# A nanobody against the helical face of an Hpt domain

The target was an Hpt domain-containing protein from Nitratireductor, and the site posed an awkward chemical problem. Its largely helical surface mixed glutamates, arginines and glutamines with a few hydrophobic side chains. A binder covering such a surface has to pay for stripping water from the polar groups while keeping like charges apart. All structures and outcomes here were computed rather than measured, so every effect on binding is a prediction.

Target sequence: MSETIERRLFDLIQLERQTLGDKMLEREVLQLFLQQISDIQTGIAAADDRVRREMAHALAGSARALGAHALADAAARIETGRQEAADLEALIEAARQTRHLVEMRAASS

Starting nanobody: QVQLQESGGGLVQAGGSLRLSCAVSGIAVSVLSMYWYRQAPGKQRELVAIIQKNGKTEYADSAKGRFTISRDNTKNTVYLQMDNLKPEDTAVYYCNASRGLSEYWGQGTQVTVSS

The two are predicted to dock like this:
């Protein structure tokens, strides 16, 4: 069975578990996550190699904890890899896609 | 200058079909990741379908099995074939393209599905 965009981007069972089913906590956590995503989208390309790795490390940890594994994986490639243009492009792309999904979920709660 | 122009929207009865087009100028469609989004009145814009540079396609839950994104490099155009349309598919549909940090949006085309 092929995955949809939503299932590729987010493990919603993990998100619910991490937030204990508490919709208010979920909204707060997702709002903080949105800020991290925004910081990556606006700042990662202009940052030097060391700052990129630090930003990517922080994002990867947050994304992994919340179940946003596609974004976490893209960030990990920047953190530990050669930071090629394609890797940076993939991170920015994953961030855009994940942001749209998170915004929809935060608005519906 | 890069421009995206949507067309093919309109009024259709539930169960019907429409084919949206996104004509791209100023850049080859083959170097872009292309997206279809939609926004219904009073709702957040949502991602509907993706076609990556390498040709791989993906769909939102709401579109899977009913919508098909495709690309014609010769005409420099991306399509969204929408089948078995439902009233909840009513929205303005936007094509969107990205290449690295560059992002481009079309002006949108209205799709209205009557019951």
């Amino acid at each position: 069975m092929s995955e949809t965009i939503e299932r590729r981007l987010f493990d919603l069972i993990q998100l619910e578990r991490q937030t204990l089913g508490d919709k208010m906590l979920e909204r707060e956590v997702l709002q903080l996550f949105l800020q991290q995503i925004s910081d990556i989208q606006t700042g990662i390309a202009a940052a030097d190699d060391r700052v990129r790795r630090e930003m990517a490390h922080a994002l990867a940890g947050s994304a992994r904890a919340l179940g946003a594994h596609a974004l976490a994986d893209a960030a990990a490639r920047i953190e530990t890899g050669r930071q090629e243009a394609a890797d940076l492009e993939a991170l920015i792309e994953a961030a855009r896609q994940t942001r749209h999904l998170v915004e929809m979920r935060a608005a519906s709660s | 200058q890069v421009q995206l122009q949507e067309s093919g929207g309109g009024l259709v009865q539930a169960g019907g079909s429409l084919r949206l087009s996104c004509a791209v100028s100023g850049i080859a469609v083959s170097v872009l990741s292309m997206y279809w989004y939609r926004q219904a009145p009073g709702k957040q814009r949502e991602l509907v379908a993706i076609i990556q540079k390498n040709g791989k396609t993906e769909y939102a839950d709401s579109a899977k099995g009913r919508f098909t994104i495709s690309r014609d490099n010769t005409k420099n155009t991306v399509y969204l074939q929408m089948d078995n349309l439902k009233p909840e598919d009513t929205a303005v549909y936007y094509c969107n393209a990205s290449r690295g940090l560059s992002e481009y949006w079309g002006q949108g085309t209205q799709v209205t599905v009557s019951s």

Residues are numbered sequentially along each chain, without an antibody numbering scheme. In the starting model, the binder's CDR1 and CDR3 met the target helix carrying E93, R96 and Q97, and its framework reached further along to H100 and M104. CDR2 and the adjoining framework lay against the target's N-terminal segment, around I5 and R8. Each step mutated the parent sequence, meaning the best design so far, and was judged against it.

## CDR3 and CDR1 against the E93 helix

With S98->E in CDR3, the predicted interaction was severely undermined. The serine had donated a hydrogen bond to target E93, whereas the glutamate variant could not be docked with any confidence. A longer, negatively charged side chain probably crowded the site and repelled its former partner. The parent was kept.

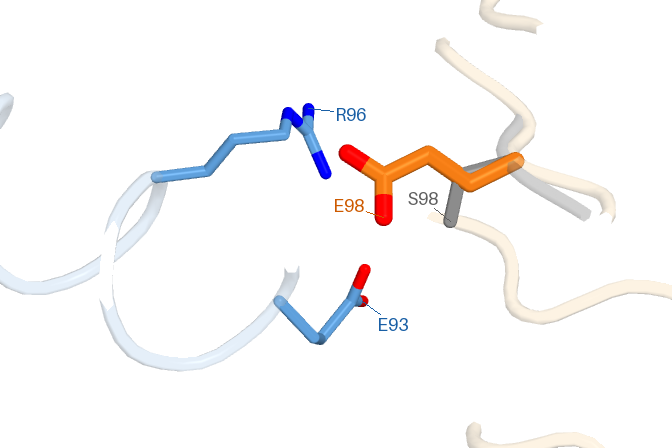
S98->E overlaid on the parent's pose near target E93 and R96, with the old side chain gray, the new one orange and target residues blue. Only one of the repeated predictions is pictured each time, with dashes for its possible hydrogen bonds; only those that persist from model to model count as bonds in the text.

L101->D, further along CDR3, amounted to a neutral change in predicted binding. The binder's leucine had rested against target A45 and I92, which the aspartate only grazed. That hydrophobic contact apparently contributed little in this design, but removing it brought no advantage, and the leucine stayed.

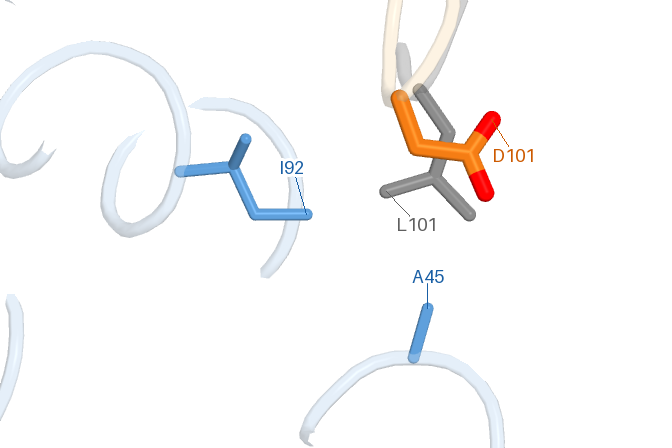
L101->D beside target A45 and I92.

The next step changed CDR1 by Y35->I, and what followed was an impairment of modelled binding. The tyrosine had lain against target E93 and Q97 and hydrogen-bonded to both. Isoleucine, with no hydroxyl, made only nonpolar contact with R96 and Q97. Elsewhere, binder S33 picked up a hydrogen bond to E93, while binder D61 lost its bond to target T4. The new contacts seemingly did not repay the losses, and the mutation was dropped.

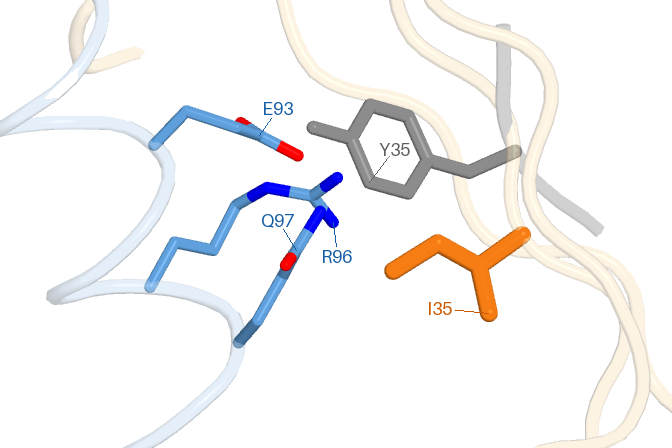
Y35->I with target E93, R96 and Q97.

One would expect the Y35->L/S98->A variant to bind far more tightly than its parent. Both positions gave up their hydrogen bonds: L35 settled against target Q97, and A98 against target R96. Binder S33 now touched E93, Q44 hydrogen-bonded to the backbone of target M104, and L47 reached the target's L101. The binder's Q44, E58 and K64 lost their packing with target A107, I5 and T4, respectively.

My reading is that compact nonpolar side chains let the binder seat better against the aliphatic stems of the target's polar residues. Leucine sacrificed the same hydrogen bonds as isoleucine had, so their loss alone could not explain the previous step. Side-chain shape or the accompanying alanine may have made the difference, and neither mutation can take sole credit. The pair became the new parent sequence.

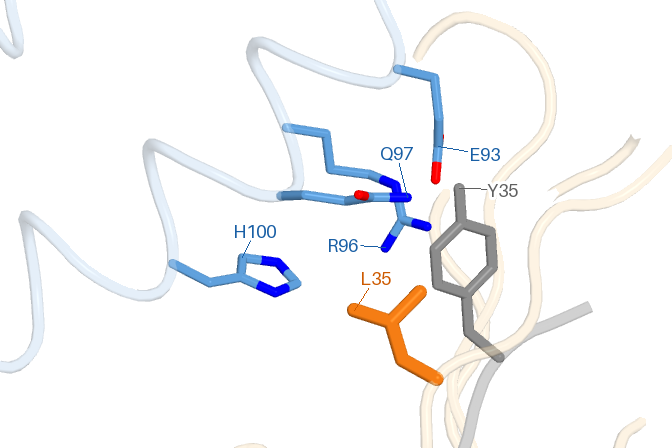
Y35->L with target E93, R96, Q97 and H100.

The predicted effect of A98->Q on binding was a large reduction. Alanine had fitted against target R96, but with glutamine the model found no reliable binding mode. Since glutamine is uncharged, this suggested that size mattered here as well as the repulsion suspected for glutamate. A98 was retained.

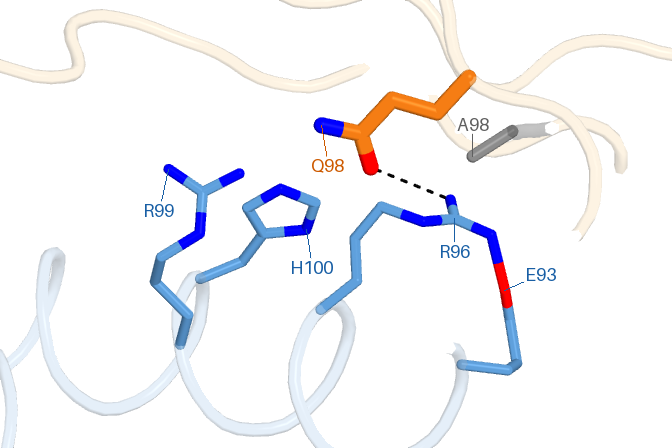
A98->Q among target E93, R96, R99 and H100.

## The CDR loops around Q97 and I5

For Q52->N/E58->D, both in CDR2, predicted binding went sharply downward. In the parent, Q52 hydrogen-bonded to target Q97, while E58 only brushed target I5, R8 and L9. Each mutation kept the functional group but shortened its reach by one carbon, and the resulting pose was uncertain. Asparagine may have fallen short of Q97, though the two effects could not be separated. Neither was kept.

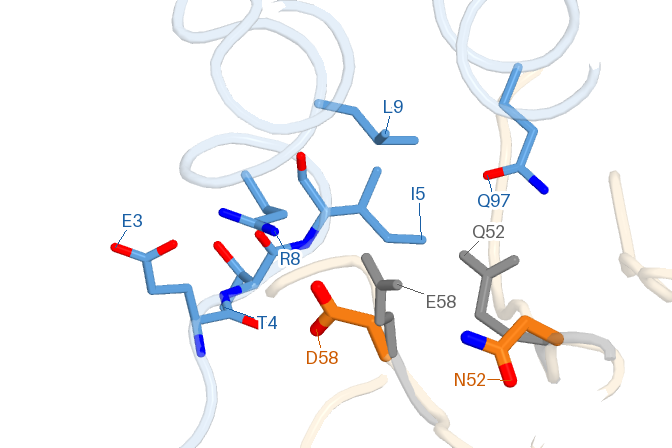
Q52->N/E58->D overlaid on the parent's pose, with target E3, T4, I5, R8, L9 and Q97.

S33->V in CDR1 badly weakened the modelled interaction. Serine had sat against target E93, and the valine variant had no dependable placement. Valine is bulkier and branches close to the backbone, so it plausibly crowded the carboxylate while offering it no polar partner. The serine remained.

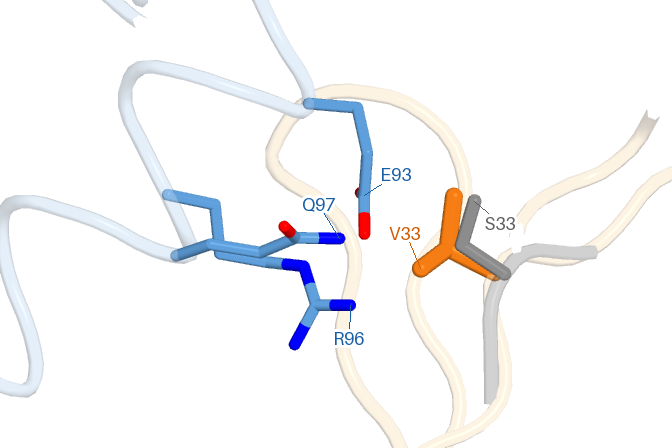
S33->V overlaid on the parent's pose, near target E93, R96 and Q97.

L101->S in CDR3 was a predicted setback. In this parent the binder's leucine leaned on target Q41, and serine made no consistent contact with the target. Aspartate had been tolerated here earlier, when the leucine faced A45 and I92, so the position did not simply demand a hydrophobe. Its value may have depended on how the loop was seated. The leucine was again kept.

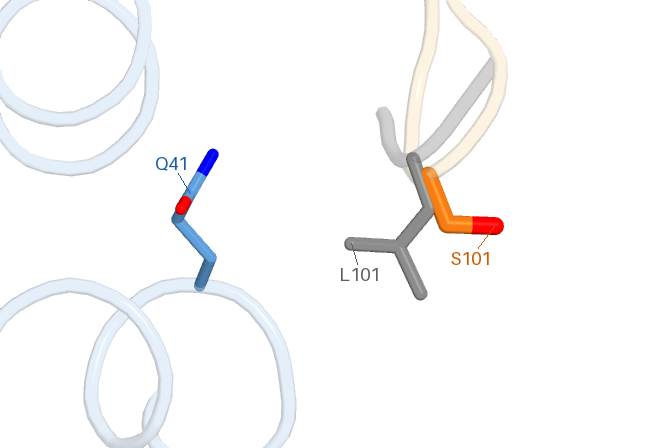
L101->S and target Q41.

The binder was next changed by L35->T/Y59->D, with a severe impairment of predicted binding. L35 had covered target Q97, and Y59 in CDR2 had formed a main-chain hydrogen bond with target I5. The variant's orientation on the target could not be trusted. Threonine offers less nonpolar surface than leucine and shares isoleucine's branching. Aspartate could in principle keep a main-chain bond, but losing the ring may have unsettled the strand. Either could have been responsible, and both were discarded.

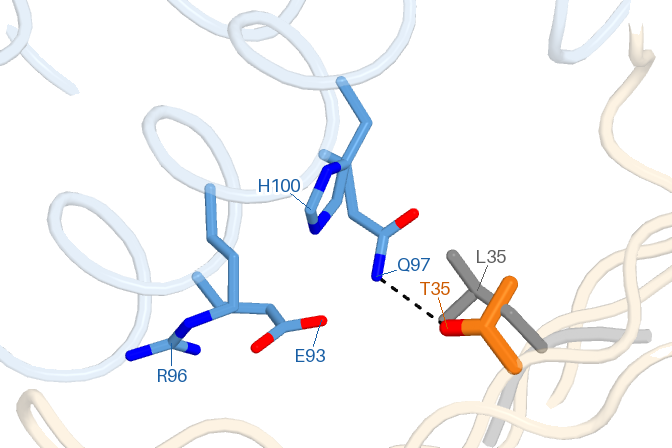
L35->T with target E93, R96, Q97 and H100.

The S33->R/A97->Q variant would be expected to bind much more weakly than the parent. Binder S33 had touched target E93, and binder A97 in CDR3 had only just reached target R96. Arginine might seem a natural partner for E93, yet no convincing complex emerged. Two enlarged side chains may have been too much for this closely fitted patch, and the parent stood.

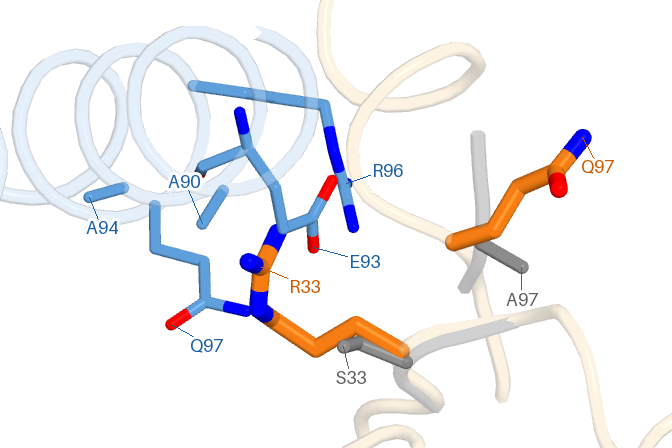
S33->R/A97->Q overlaid on the parent's pose, with target A90, E93, A94, R96 and Q97.

Judged against the parent, the effect of S33->A/I50->R was a steep reduction in computed binding. Alanine removed the hydroxyl beside target E93, while arginine replaced a CDR2 isoleucine nestled against target I5 and Q97. The model could not settle on a pose. Burying a long, charged side chain against I5 seemed the likelier cause, although it was not tested alone. The pair was rejected.

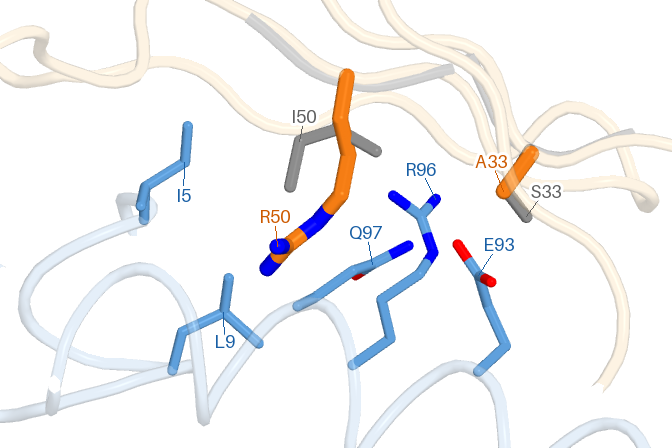
S33->A/I50->R overlaid on the parent's pose, with target I5, L9, E93, R96 and Q97.

With S33->E/E103->D, predicted binding fell a long way. The parent's S33 adjoined target E93, and its E103 in CDR3 formed a salt bridge with R96 and a hydrogen bond with H100. The variant gave no reliable complex. Glutamate at 33 would bring like charges together, and the shorter aspartate might struggle to reach both partners. Neither mutation was carried forward.

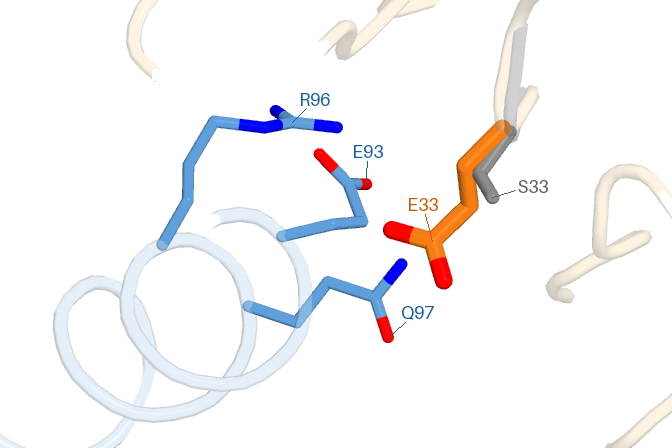
S33->E overlaid on the parent's pose, near target E93, R96 and Q97.

## CDR1 and its CDR3 neighbours

Under S33->A/L35->Y, the predicted interaction was weakened. The restored tyrosine hydrogen-bonded to target E93 and Q97 and still lay against Q97, while alanine made only a glancing contact with E93. Binder E46, E58 and K64 regained their packing with target M104, I5 and T4, respectively. However, the binder lost the hydrogen bonds from Q44 to the M104 backbone and from Q52 to Q97, along with the contact between L47 and the target's L101.

This resembled the starting arrangement, suggesting that the large ring held the binder in its earlier seating, though alanine may have contributed. A33 was at least compatible with a defined pose, which strengthened the suspicion against arginine at position 50. The parent was unchanged.

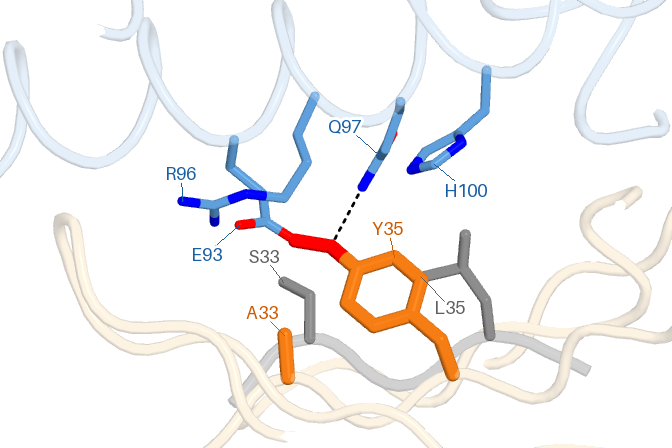
S33->A/L35->Y with target E93, R96, Q97 and H100.

S33->N/A98->M proved a major setback for modelled binding. The small parent residues had fitted against target E93 and R96, and their larger replacements left the docking unresolved. Methionine is nonpolar like alanine, so the result was consistent with a shortage of room, although asparagine could equally have been the cause. Both were set aside.

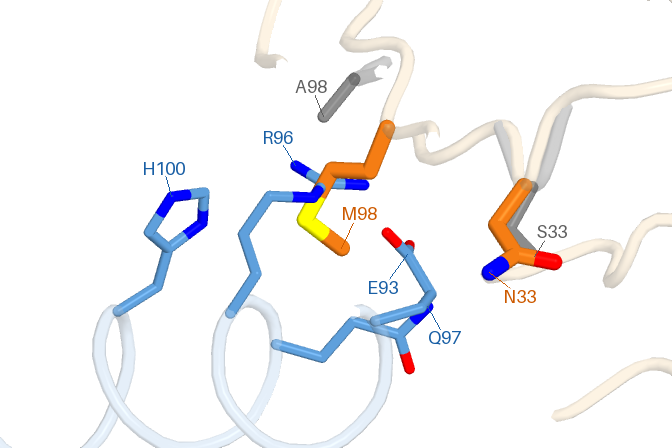
S33->N/A98->M overlaid on the parent's pose, with target E93, R96, Q97 and H100.

Changing the binder by L35->Y/L101->A heavily impaired its predicted binding. The two leucines had contacted target Q97 and Q41, respectively, and without them there was no trustworthy pose. Tyrosine at 35 and a small residue at 101 had each appeared in a weaker variant of this parent, so their costs may have compounded. The contacts did not explain the size of the drop. Both leucines stayed.

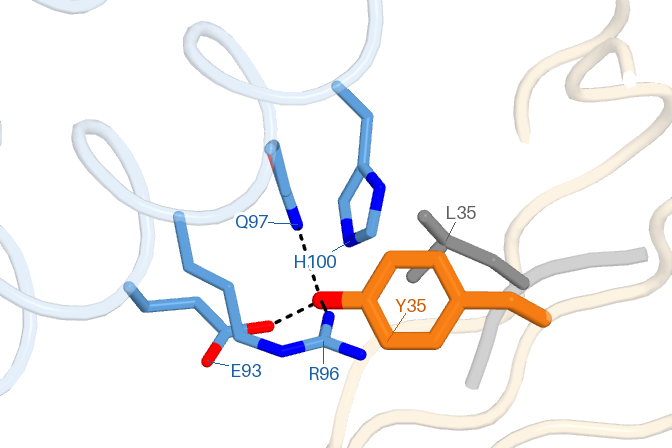
L35->Y with target E93, R96, Q97 and H100.

## CDR2 and the target's N-terminal segment

One would expect the E58->L variant to bind more tightly than the parent. The glutamate had formed a salt bridge with target R8 in the starting design, but by now it merely skimmed I5, R8 and L9. Leucine fitted against target E3, R8 and L9, while binder D61 lost its packing with T4. A poorly engaged charge had apparently been exchanged for useful nonpolar contact with L9 and the stems of two charged residues. This variant became the parent sequence.

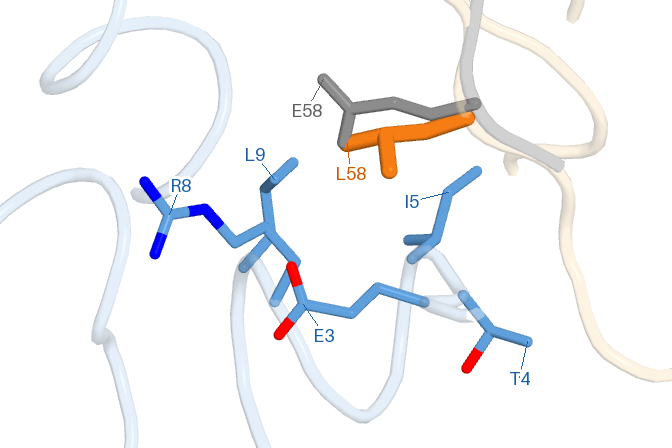
E58->L with target E3, T4, I5, R8 and L9.

The effect of L58->E/A98->D was a large reduction in predicted binding. It replaced the leucine lying against target E3, R8 and L9 and the alanine against R96, and left no credible pose. Glutamate at 58 alone simply restored the previous parent, which had docked well and been only moderately weaker, so the additional damage pointed to D98. Its carboxylate probably sat too close to target E93, despite the neighbouring arginine. The parent was kept.

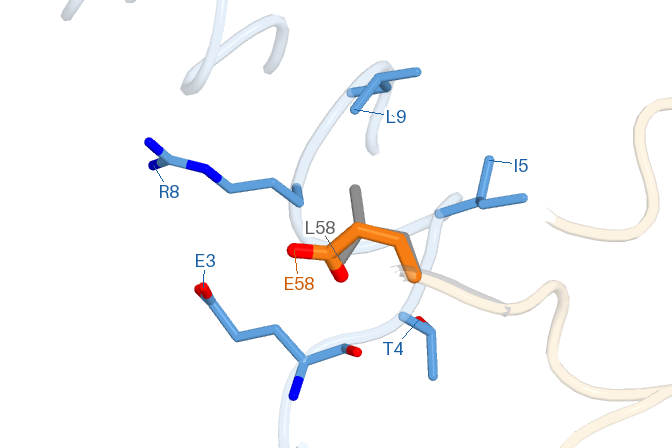
L58->E overlaid on the parent's pose, with target E3, T4, I5, R8 and L9.

## What this target wants from a binder

The best design carried Y35->L/E58->L/S98->A. Its modelled interface was confident, and it was predicted to bind far better than the starting nanobody.

Final sequence: QVQLQESGGGLVQAGGSLRLSCAVSGIAVSVLSMLWYRQAPGKQRELVAIIQKNGKTLYADSAKGRFTISRDNTKNTVYLQMDNLKPEDTAVYYCNAARGLSEYWGQGTQVTVSS

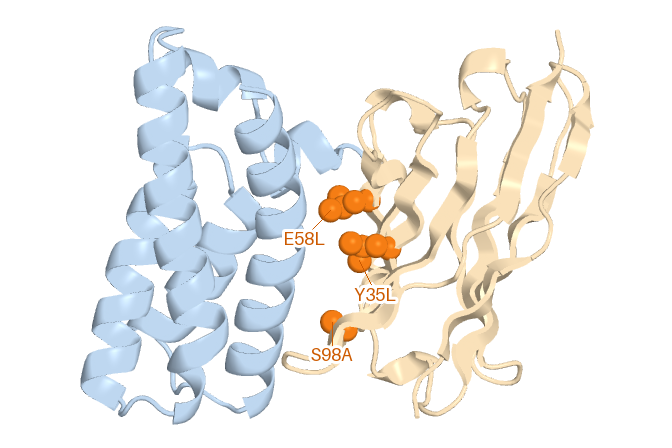
The final complex, with the target pale blue, the binder pale orange and side chains that differ from the start shown as orange spheres.

The predictions favored a close, fairly nonpolar fit, even against polar target residues. On the binder, that meant leucine at 35 over target Q97, alanine at 98 against R96, serine at 33 beside E93, and leucine at 58 against E3, R8 and L9. Binder L47 and I50 covered target I5. Leucine at binder position 101 was preferred to serine, although it made no steady contact in the final model.

Polar contacts surrounded this centre. Binder Y37 and E103 hydrogen-bonded to target H100, N96 and E103 engaged R96, Q52 bonded to Q97, and K53 paired with E89. Binder Q44 held the backbone of target M104, while Y59, D61 and K64 secured the N-terminal segment. None of these was mutated alone, so their individual worth remained uncertain.

The predictions disfavored anything larger than serine at binder positions 33 and 98, acidic residues close to target E93, and β-branched residues at 35. With less certainty, they also argued against a charge at 50 and against shortening the side chains at 52 and 103. On this surface, they favored good seating of the whole binder over extra hydrogen bonds from any one residue.